# Fitting a minibinder to an archaeal ribosomal protein

How does a small helical protein grip a surface where greasy and charged groups lie side by side? This site combines a loop carrying proline, phenylalanine and arginines with strands offering hydroxyl and backbone groups. Covering the nonpolar parts releases water, but any polar group buried along the way needs a new partner.

The target is an archaeal protein containing a ribosomal eL8/eL30/eS12/Gadd45 domain: MPEASQLAKILKDSMKGGKYLLGAKEVVSGMKGSRVILCTKSLPPRLGARVRSEAQRQEVPVVDLKATSSELARMLGRPFRVSVIALRSLGENELKQLQR

Our first lead is this 84-residue minibinder: QKYDVEKLIEKAKGLTDEEAEMALMVLKQEAEEGEGGQIDVFEKVKEYIKENFPKADAEKLFKYKDEGEQEKLYEKVKDILFNN

Backbone model:
Amino acid sequence: MPEASQLAKILKDSMKGGKYLLGAKEVVSGMKGSRVILCTKSLPPRLGARVRSEAQRQEVPVVDLKATSSELARMLGRPFRVSVIALRSLGENELKQLQR
Amino acid sequence: QKYDVEKLIEKAKGLTDEEAEMALMVLKQEAEEGEGGQIDVFEKVKEYIKENFPKADAEKLFKYKDEGEQEKLYEKVKDILFNN
């Protein structure tokens, strides 16, 4: 797992061009074609179960972040909490870094 | 980029109540992270929104909108306020 500053860079670069989904509802409903799902520690268990079930069905890898939803929000410059994100555009090297 | 109070207020006049709620959060964040001269700009625009959108309350976003809805509103508000 990359350090926080490198994680922030990967996320911001991958999110350019609008190729991402934020929030459990949006991630579950729009997961197809995603490269990776990133779950914070703050993701409620029921929503987490739905995210993981859909990820298994769609064969999309899930990465568990050590960050809280508040920490992820701050990393991304959002003034609201972000509990889960799907990245739809991500390079192979970055994907490997996130899965380590 | 330097922002002008008058320009930002003009952009804020067209906001809906929901957009104004998000704008308060965005401007608060910008004021906290901004340079000294820009802090005053964002605070003045925030005060304009509080006076002209009296029903706007940022806590409503957390109560009534999920994270994905908040993200869509955030992107729209940033575009309205800061895109030129």
């Amino acid at each position: 797992m990359p350090e926080a500053s490198q994680l922030a860079k990967i996320l911001k670069d991958s999110m350019k061009g609008g190729k991402y989904l934020l929030g459990a509802k949006e991630v579950v409903s729009g997961m197809k074609g995603s490269r990776v799902i990133l779950c914070t520690k703050s993701l409620p268990p029921r929503l987490g179960a739905r995210v993981r079930s859909e990820a298994q069905r769609q064969e999309v890898p899930v990465v568990d972040l050590k960050a809280t939803s508040s920490e992820l929000a701050r990393m991304l410059g959002r003034p609201f909490r972000v509990s889960v994100i799907a990245l739809r555009s991500l390079g192979e090297n970055e994907l490997k870094q996130l899965q380590r | 980029q330097k922002y002008d109070v008058e320009k930002l207020i003009e952009k804020a006049k067209g906001l809906t109540d929901e957009e104004a709620e998000m704008a308060l959060m965005v401007l608060k964040q910008e004021a906290e992270e901004g340079e000294g001269g820009q802090i005053d700009v964002f605070e003045k625009v925030k005060e304009y929104i509080k006076e002209n959108f009296p029903k706007a309350d940022a806590e409503k976003l957390f109560k009534y909108k999920d994270e994905g809805e908040q993200e869509k509103l955030y992107e729209k508000v940033k575009d309205i306020l800061f895109n030129n």

Every structure and outcome here is computed, with no binding experiment behind it. Each substitution is made in the binder, starting from the current lead.

## The binder's fifth helix and the loop before it

Binder Gln70, in helix 5, rests against target Phe80. Is Q70K a gain-of-affinity substitution?

No, predicted affinity falls sharply, and no reliable complex emerges. A positive charge may be unwelcome beside a target loop that already carries arginines.

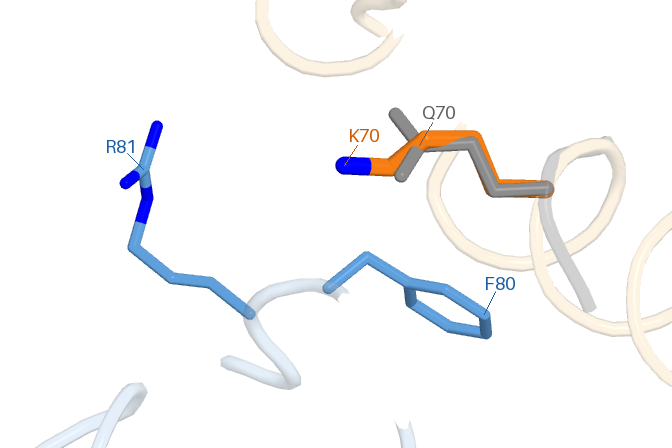
Q70K overlaid on the earlier pose near target Phe80 and Arg81, with the old side chain gray, the new one orange and target residues blue. Each close-up shows one of several predicted models, with close polar atoms joined by dashes; the discussion ignores those that don't recur across predictions.

Binder Glu71 hydrogen-bonds to target Tyr20, forms a salt bridge with Arg78, and lies against Tyr20, Leu22 and Phe80. How does E71L compare with the current lead?

It falls far short in predicted affinity. The binder sits differently, with Leu71 only grazing target Pro79, so the lost polar bonds may help set its orientation.

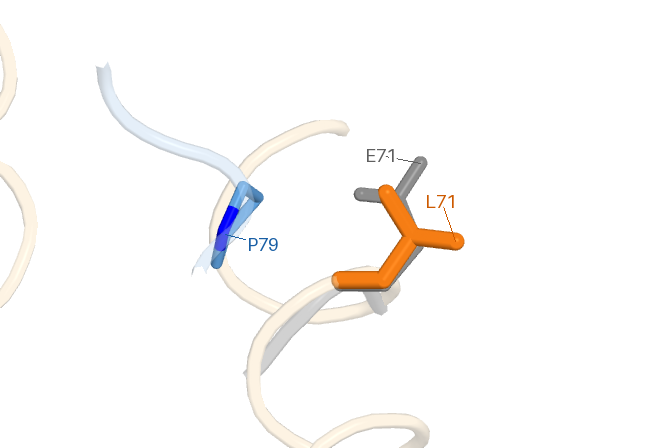
E71L near target Pro79, with the old binder overlaid on the new pose.

Does E71F, which offers those same target neighbours an aromatic ring, improve affinity?

No, computed affinity drops steeply, and the binder's placement becomes uncertain. Presumably a ring cannot make up for the carboxylate's hydrogen bond and salt bridge.

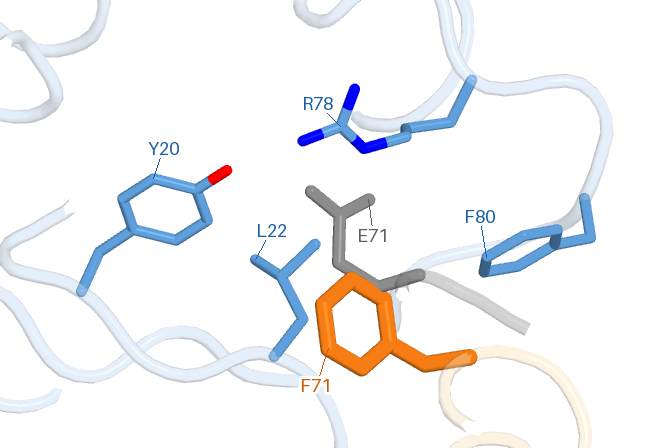
E71F among target Tyr20, Leu22, Arg78 and Phe80.

Asp66, in a binder loop, touches target Lys25 and sits near the like charge of Glu26. What would you predict for D66L?

Probably much weaker engagement, with no dependable bound arrangement. Removing a repulsion sounds helpful, so the contacts do not readily explain this.

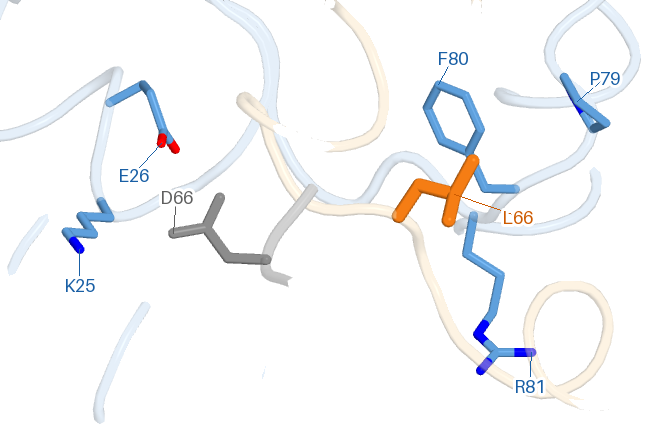
D66L overlaid on the earlier pose, near target Lys25, Glu26 and Pro79 to Arg81.

Binder Glu67 nestles against target Gly23, Arg81, Val82 and Ser83, hydrogen-bonding to both the backbone and the side chain of that serine. Does E67L enhance binding?

No, it greatly reduces predicted binding, and no convincing pose remains. Leucine's side chain can make neither hydrogen bond, which is the likely cost.

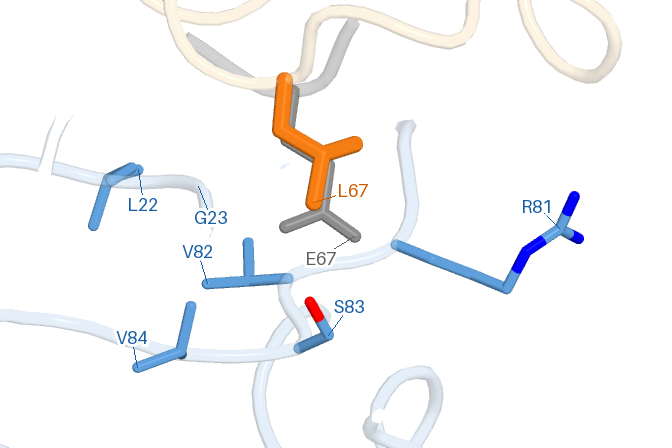
E67L overlaid on the earlier pose, near target Leu22, Gly23 and Arg81 to Val84.

## Around target Phe80 and the neighbouring strands

Phe62, in binder helix 4, leans on target Phe80. What does F62L do to binding strength?

Predicted strength increases, and this design becomes the current lead. Leu62 still meets Phe80, although binder Met25 loses touch with that ring and binder Glu67 with target Gly23. The smaller side chain may fit more comfortably, but the contacts alone do not explain the gain.

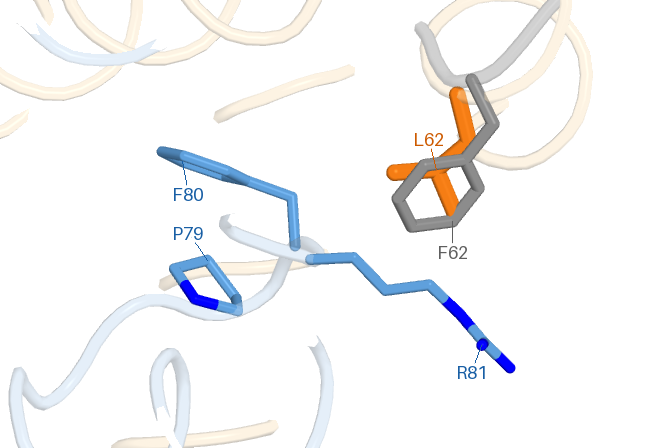
F62L beside target Pro79, Phe80 and Arg81.

With Leu62 in place, binder Glu71 still bonds to target Tyr20 and Arg78. Does E71A bring a gain in affinity?

No, it brings a large predicted loss. Ala71 keeps contact with target Leu22 and Phe80 but reaches neither Tyr20 nor Arg78, suggesting that nonpolar contact alone is insufficient here.

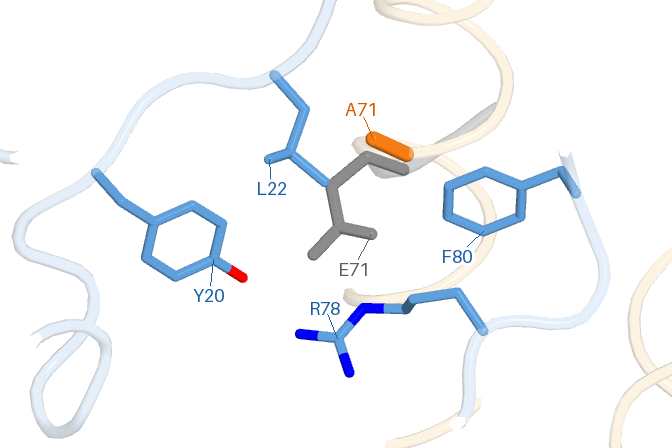
E71A among target Tyr20, Leu22, Arg78 and Phe80.

Binder Glu67 lies along target Arg81, Val82 and Ser83, bonding to the serine. How does the shorter acid of E67D measure up?

It falls short of the lead in computed affinity. Asp67 keeps the serine bonds and the Val82 contact and now touches target Leu22, but no longer packs against Arg81 or Ser83. Glutamate's extra reach seems to matter.

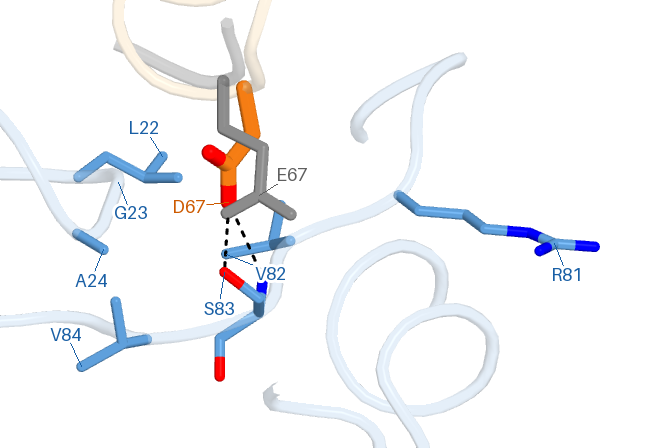
E67D beside target Leu22 to Ala24 and Arg81 to Val84.

E71Y puts a ring with a hydroxyl where the binder's glutamate links target Tyr20 and Arg78. Can you tell whether affinity improves?

Predicted affinity drops a long way, and the complex is poorly defined. Tyrosine can hydrogen-bond, but its bulk and lack of charge probably make it a poor stand-in.

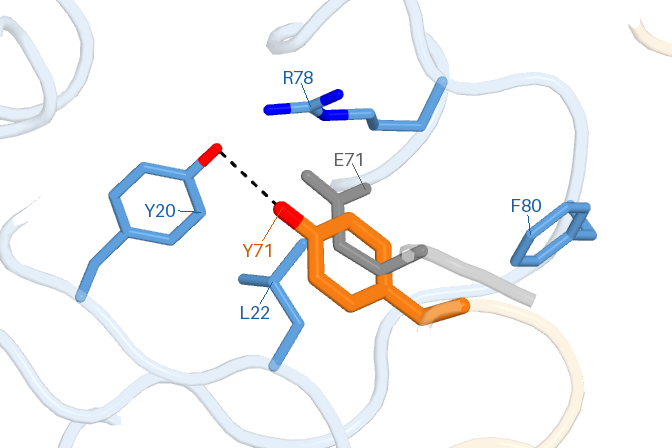
E71Y among target Tyr20, Leu22, Arg78 and Phe80.

In the current lead, binder Asp66 remains near the negative charge of target Glu26. What consequence do you expect from D66Y?

Engagement is predicted to be far weaker, with no trustworthy placement. As leucine also fares badly here, the small, polar aspartate may help shape the loop entering helix 5.

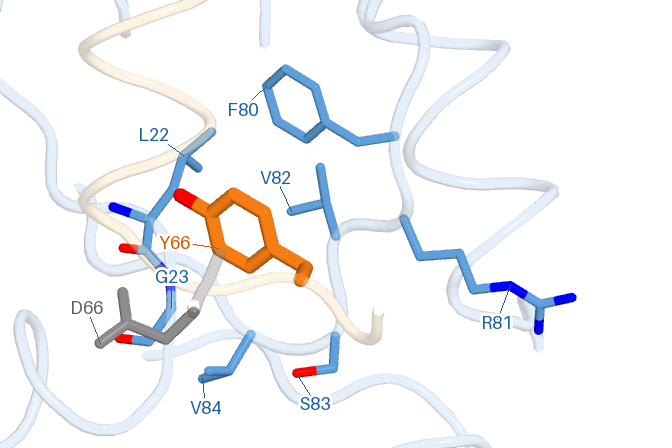
D66Y overlaid on the earlier pose, near target Leu22, Gly23 and Phe80 to Val84.

E67Q turns the binder acid that bonds to target Ser83 into an amide of similar size. Does it enhance binding?

No, modelled binding is greatly reduced, and the binder finds no clear seat. A charged carboxylate probably accepts the serine's hydrogen bonds better than a neutral amide does.

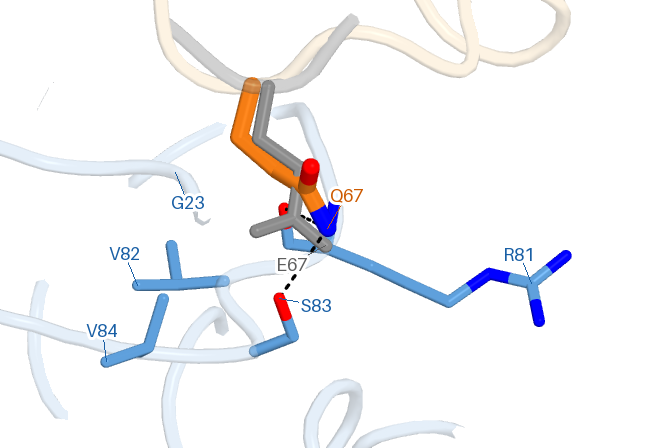
E67Q beside target Gly23 and Arg81 to Val84.

E71L, now combined with Leu62, again removes the binder's partner for target Tyr20 and Arg78. What is its impact in this setting?

Computed binding strength decreases sharply, this time without a credible pose. The apparent need for glutamate persists with either residue at binder position 62.

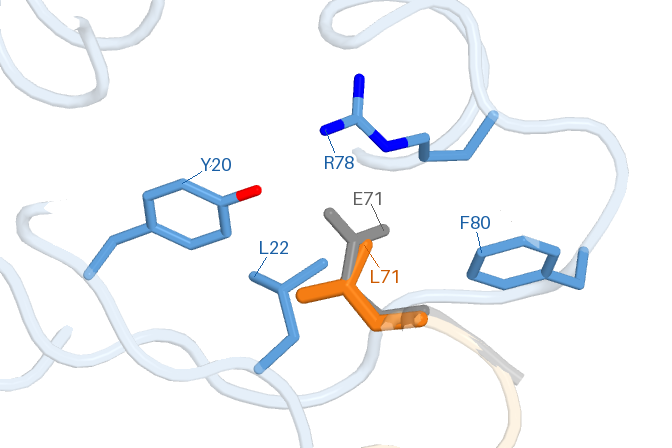
E71L overlaid on the earlier pose, among target Tyr20, Leu22, Arg78 and Phe80.

## Along the target's proline-bearing loop

Binder Tyr74 stretches along target Arg78, Pro79 and Phe80 and hydrogen-bonds to the backbone of Gly77. Is Y74T an affinity-raising substitution?

No, predicted affinity is much lower, and the binder cannot be placed reliably. Threonine also has a hydroxyl, but is probably too short to reach that backbone or cover the loop.

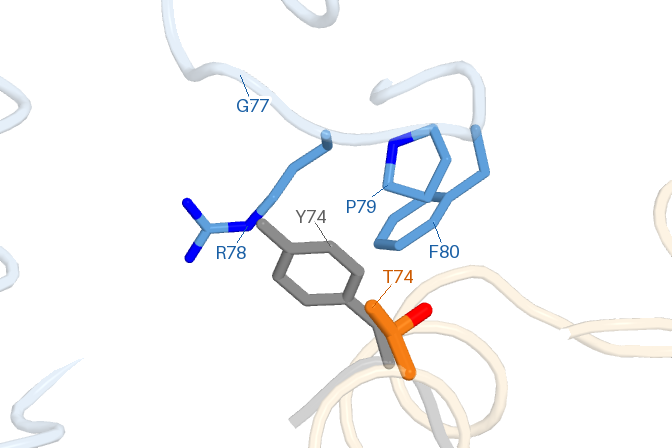
Y74T beside target Gly77, Arg78, Pro79 and Phe80.

Met25, in binder helix 2, presses against target Pro79. How does M25L compare with the current lead?

It outperforms the lead in predicted affinity and is carried forward alongside F62L. Leu25 keeps the proline contact, while binder Glu69 now lies near the like charge of target Glu26. The contacts offer no clear explanation, though the less flexible leucine may cost less to hold in place.

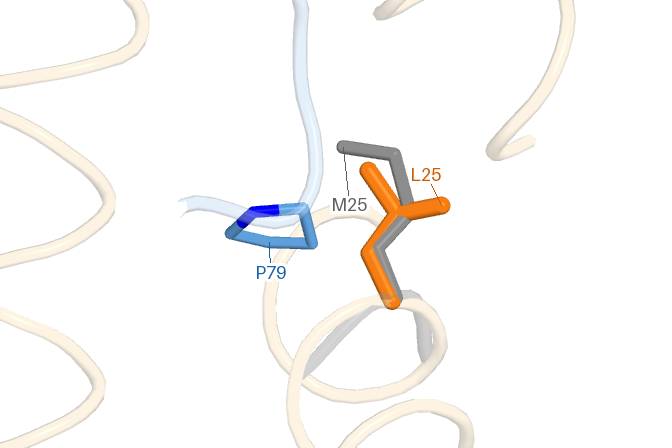
M25L beside target Pro79.

On the same helix, binder Met22 touches target Phe80. Does M22Y enhance binding?

No, it reduces predicted binding severely. Tyr22 makes no lasting target contact; elsewhere, binder Glu67 regains target Gly23 and binder Glu69 leaves the vicinity of target Glu26. A rigid ring may be unable to follow methionine's path to Phe80.

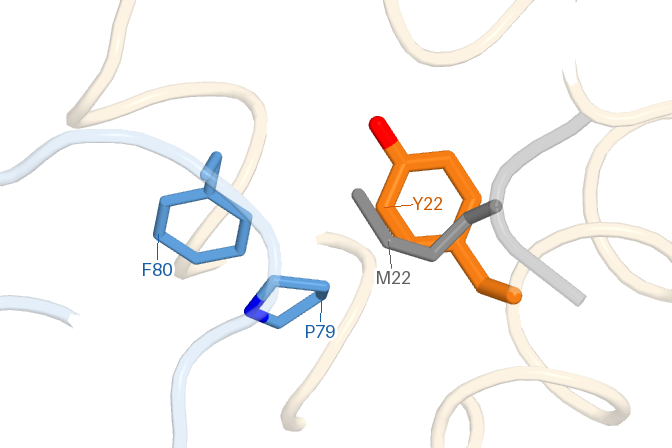
M22Y near target Pro79 and Phe80.

## The rim of the interface

Binder Glu69 sits close to target Glu26, acid beside acid. What do you predict for the charge reversal E69K?

Probably weaker engagement. Lys69 merely brushes Glu26. Binder Glu67 picks up target Gly23 and binder Glu75 bonds to target Tyr20, but binder Glu71 loses its contact with target Phe80. That rearrangement may outweigh any relief of repulsion.

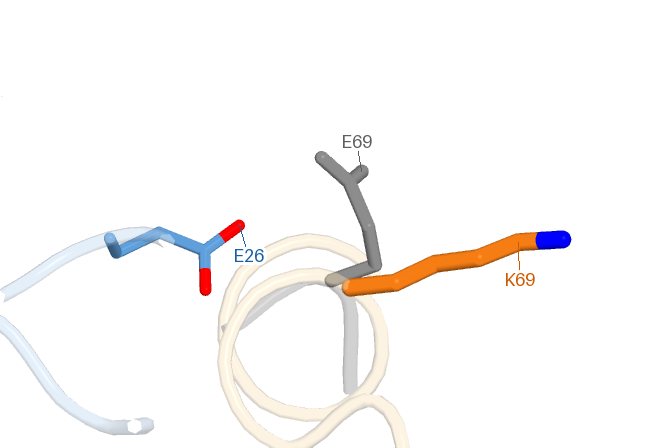
E69K near target Glu26.

Val26, in binder helix 2, only skims target Pro79. How does V26I affect binding strength?

Predicted strength is essentially unaffected, so the lead keeps valine. Ile26 also scarcely reaches the proline, and its extra carbon apparently adds little.

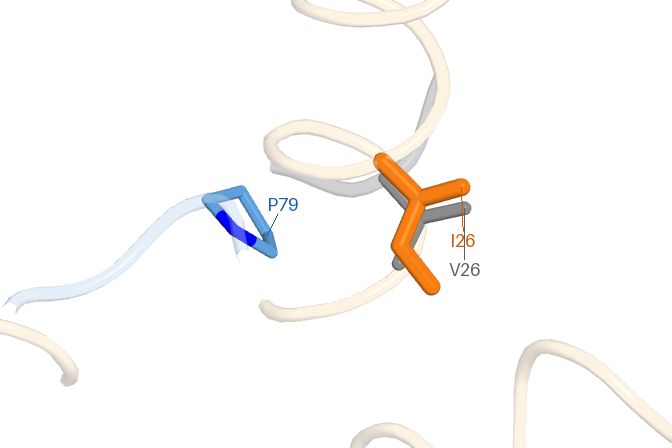
V26I near target Pro79.

Binder Glu75 forms a salt bridge with target Arg78. Is E75Q a gain-of-affinity substitution?

No, computed affinity is about the same, and the lead stands. Gln75 hydrogen-bonds to target Tyr20 instead, which may offset the lost bridge.

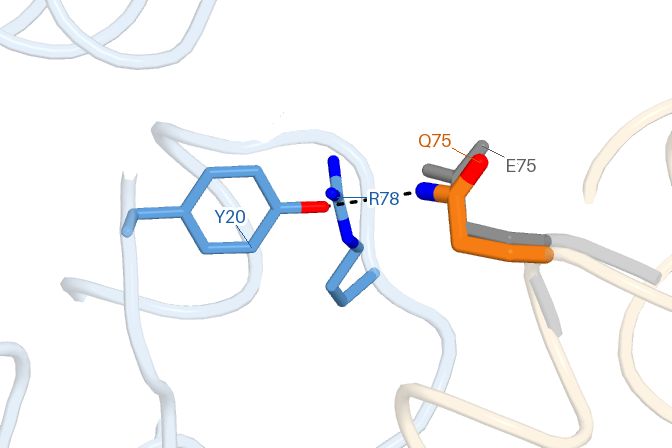
E75Q beside target Tyr20 and Arg78.

## The interface as a whole

The best design overall is F62L+M25L, predicted to bind far better than the starting design: QKYDVEKLIEKAKGLTDEEAEMALLVLKQEAEEGEGGQIDVFEKVKEYIKENFPKADAEKLLKYKDEGEQEKLYEKVKDILFNN

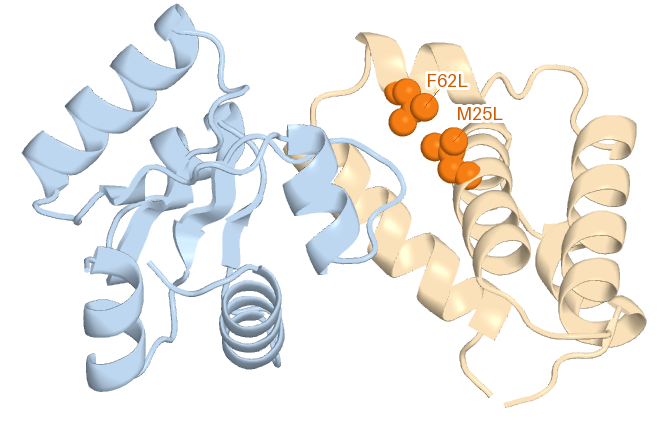
The final complex, with the target pale blue, the binder pale orange and the side chains changed by F62L+M25L as orange spheres.

What, then, does this target want? The predictions favor two glutamates on binder helix 5: Glu67 bonding to target Ser83, and Glu71 joining target Tyr20 and Arg78. At position 67, both charge and length appear to count. They also favor keeping binder Tyr74 along the target loop, Gln70 beside its phenylalanine, and Asp66 just before the helix, despite the target acid nearby.

Around target Pro79 and Phe80, the predictions favor nonaromatic, hydrophobic binder side chains: leucine at 25 and 62, and methionine at 22. Binder positions 26 and 75 tolerate the conservative substitutions tried.

The same predictions argue against trading the central acids for greasy or aromatic residues, shortening Tyr74 to threonine, placing tyrosine at 22, or introducing lysine at 69 or 70. They favor preserving the polar anchors and making modest changes to the nonpolar packing around them.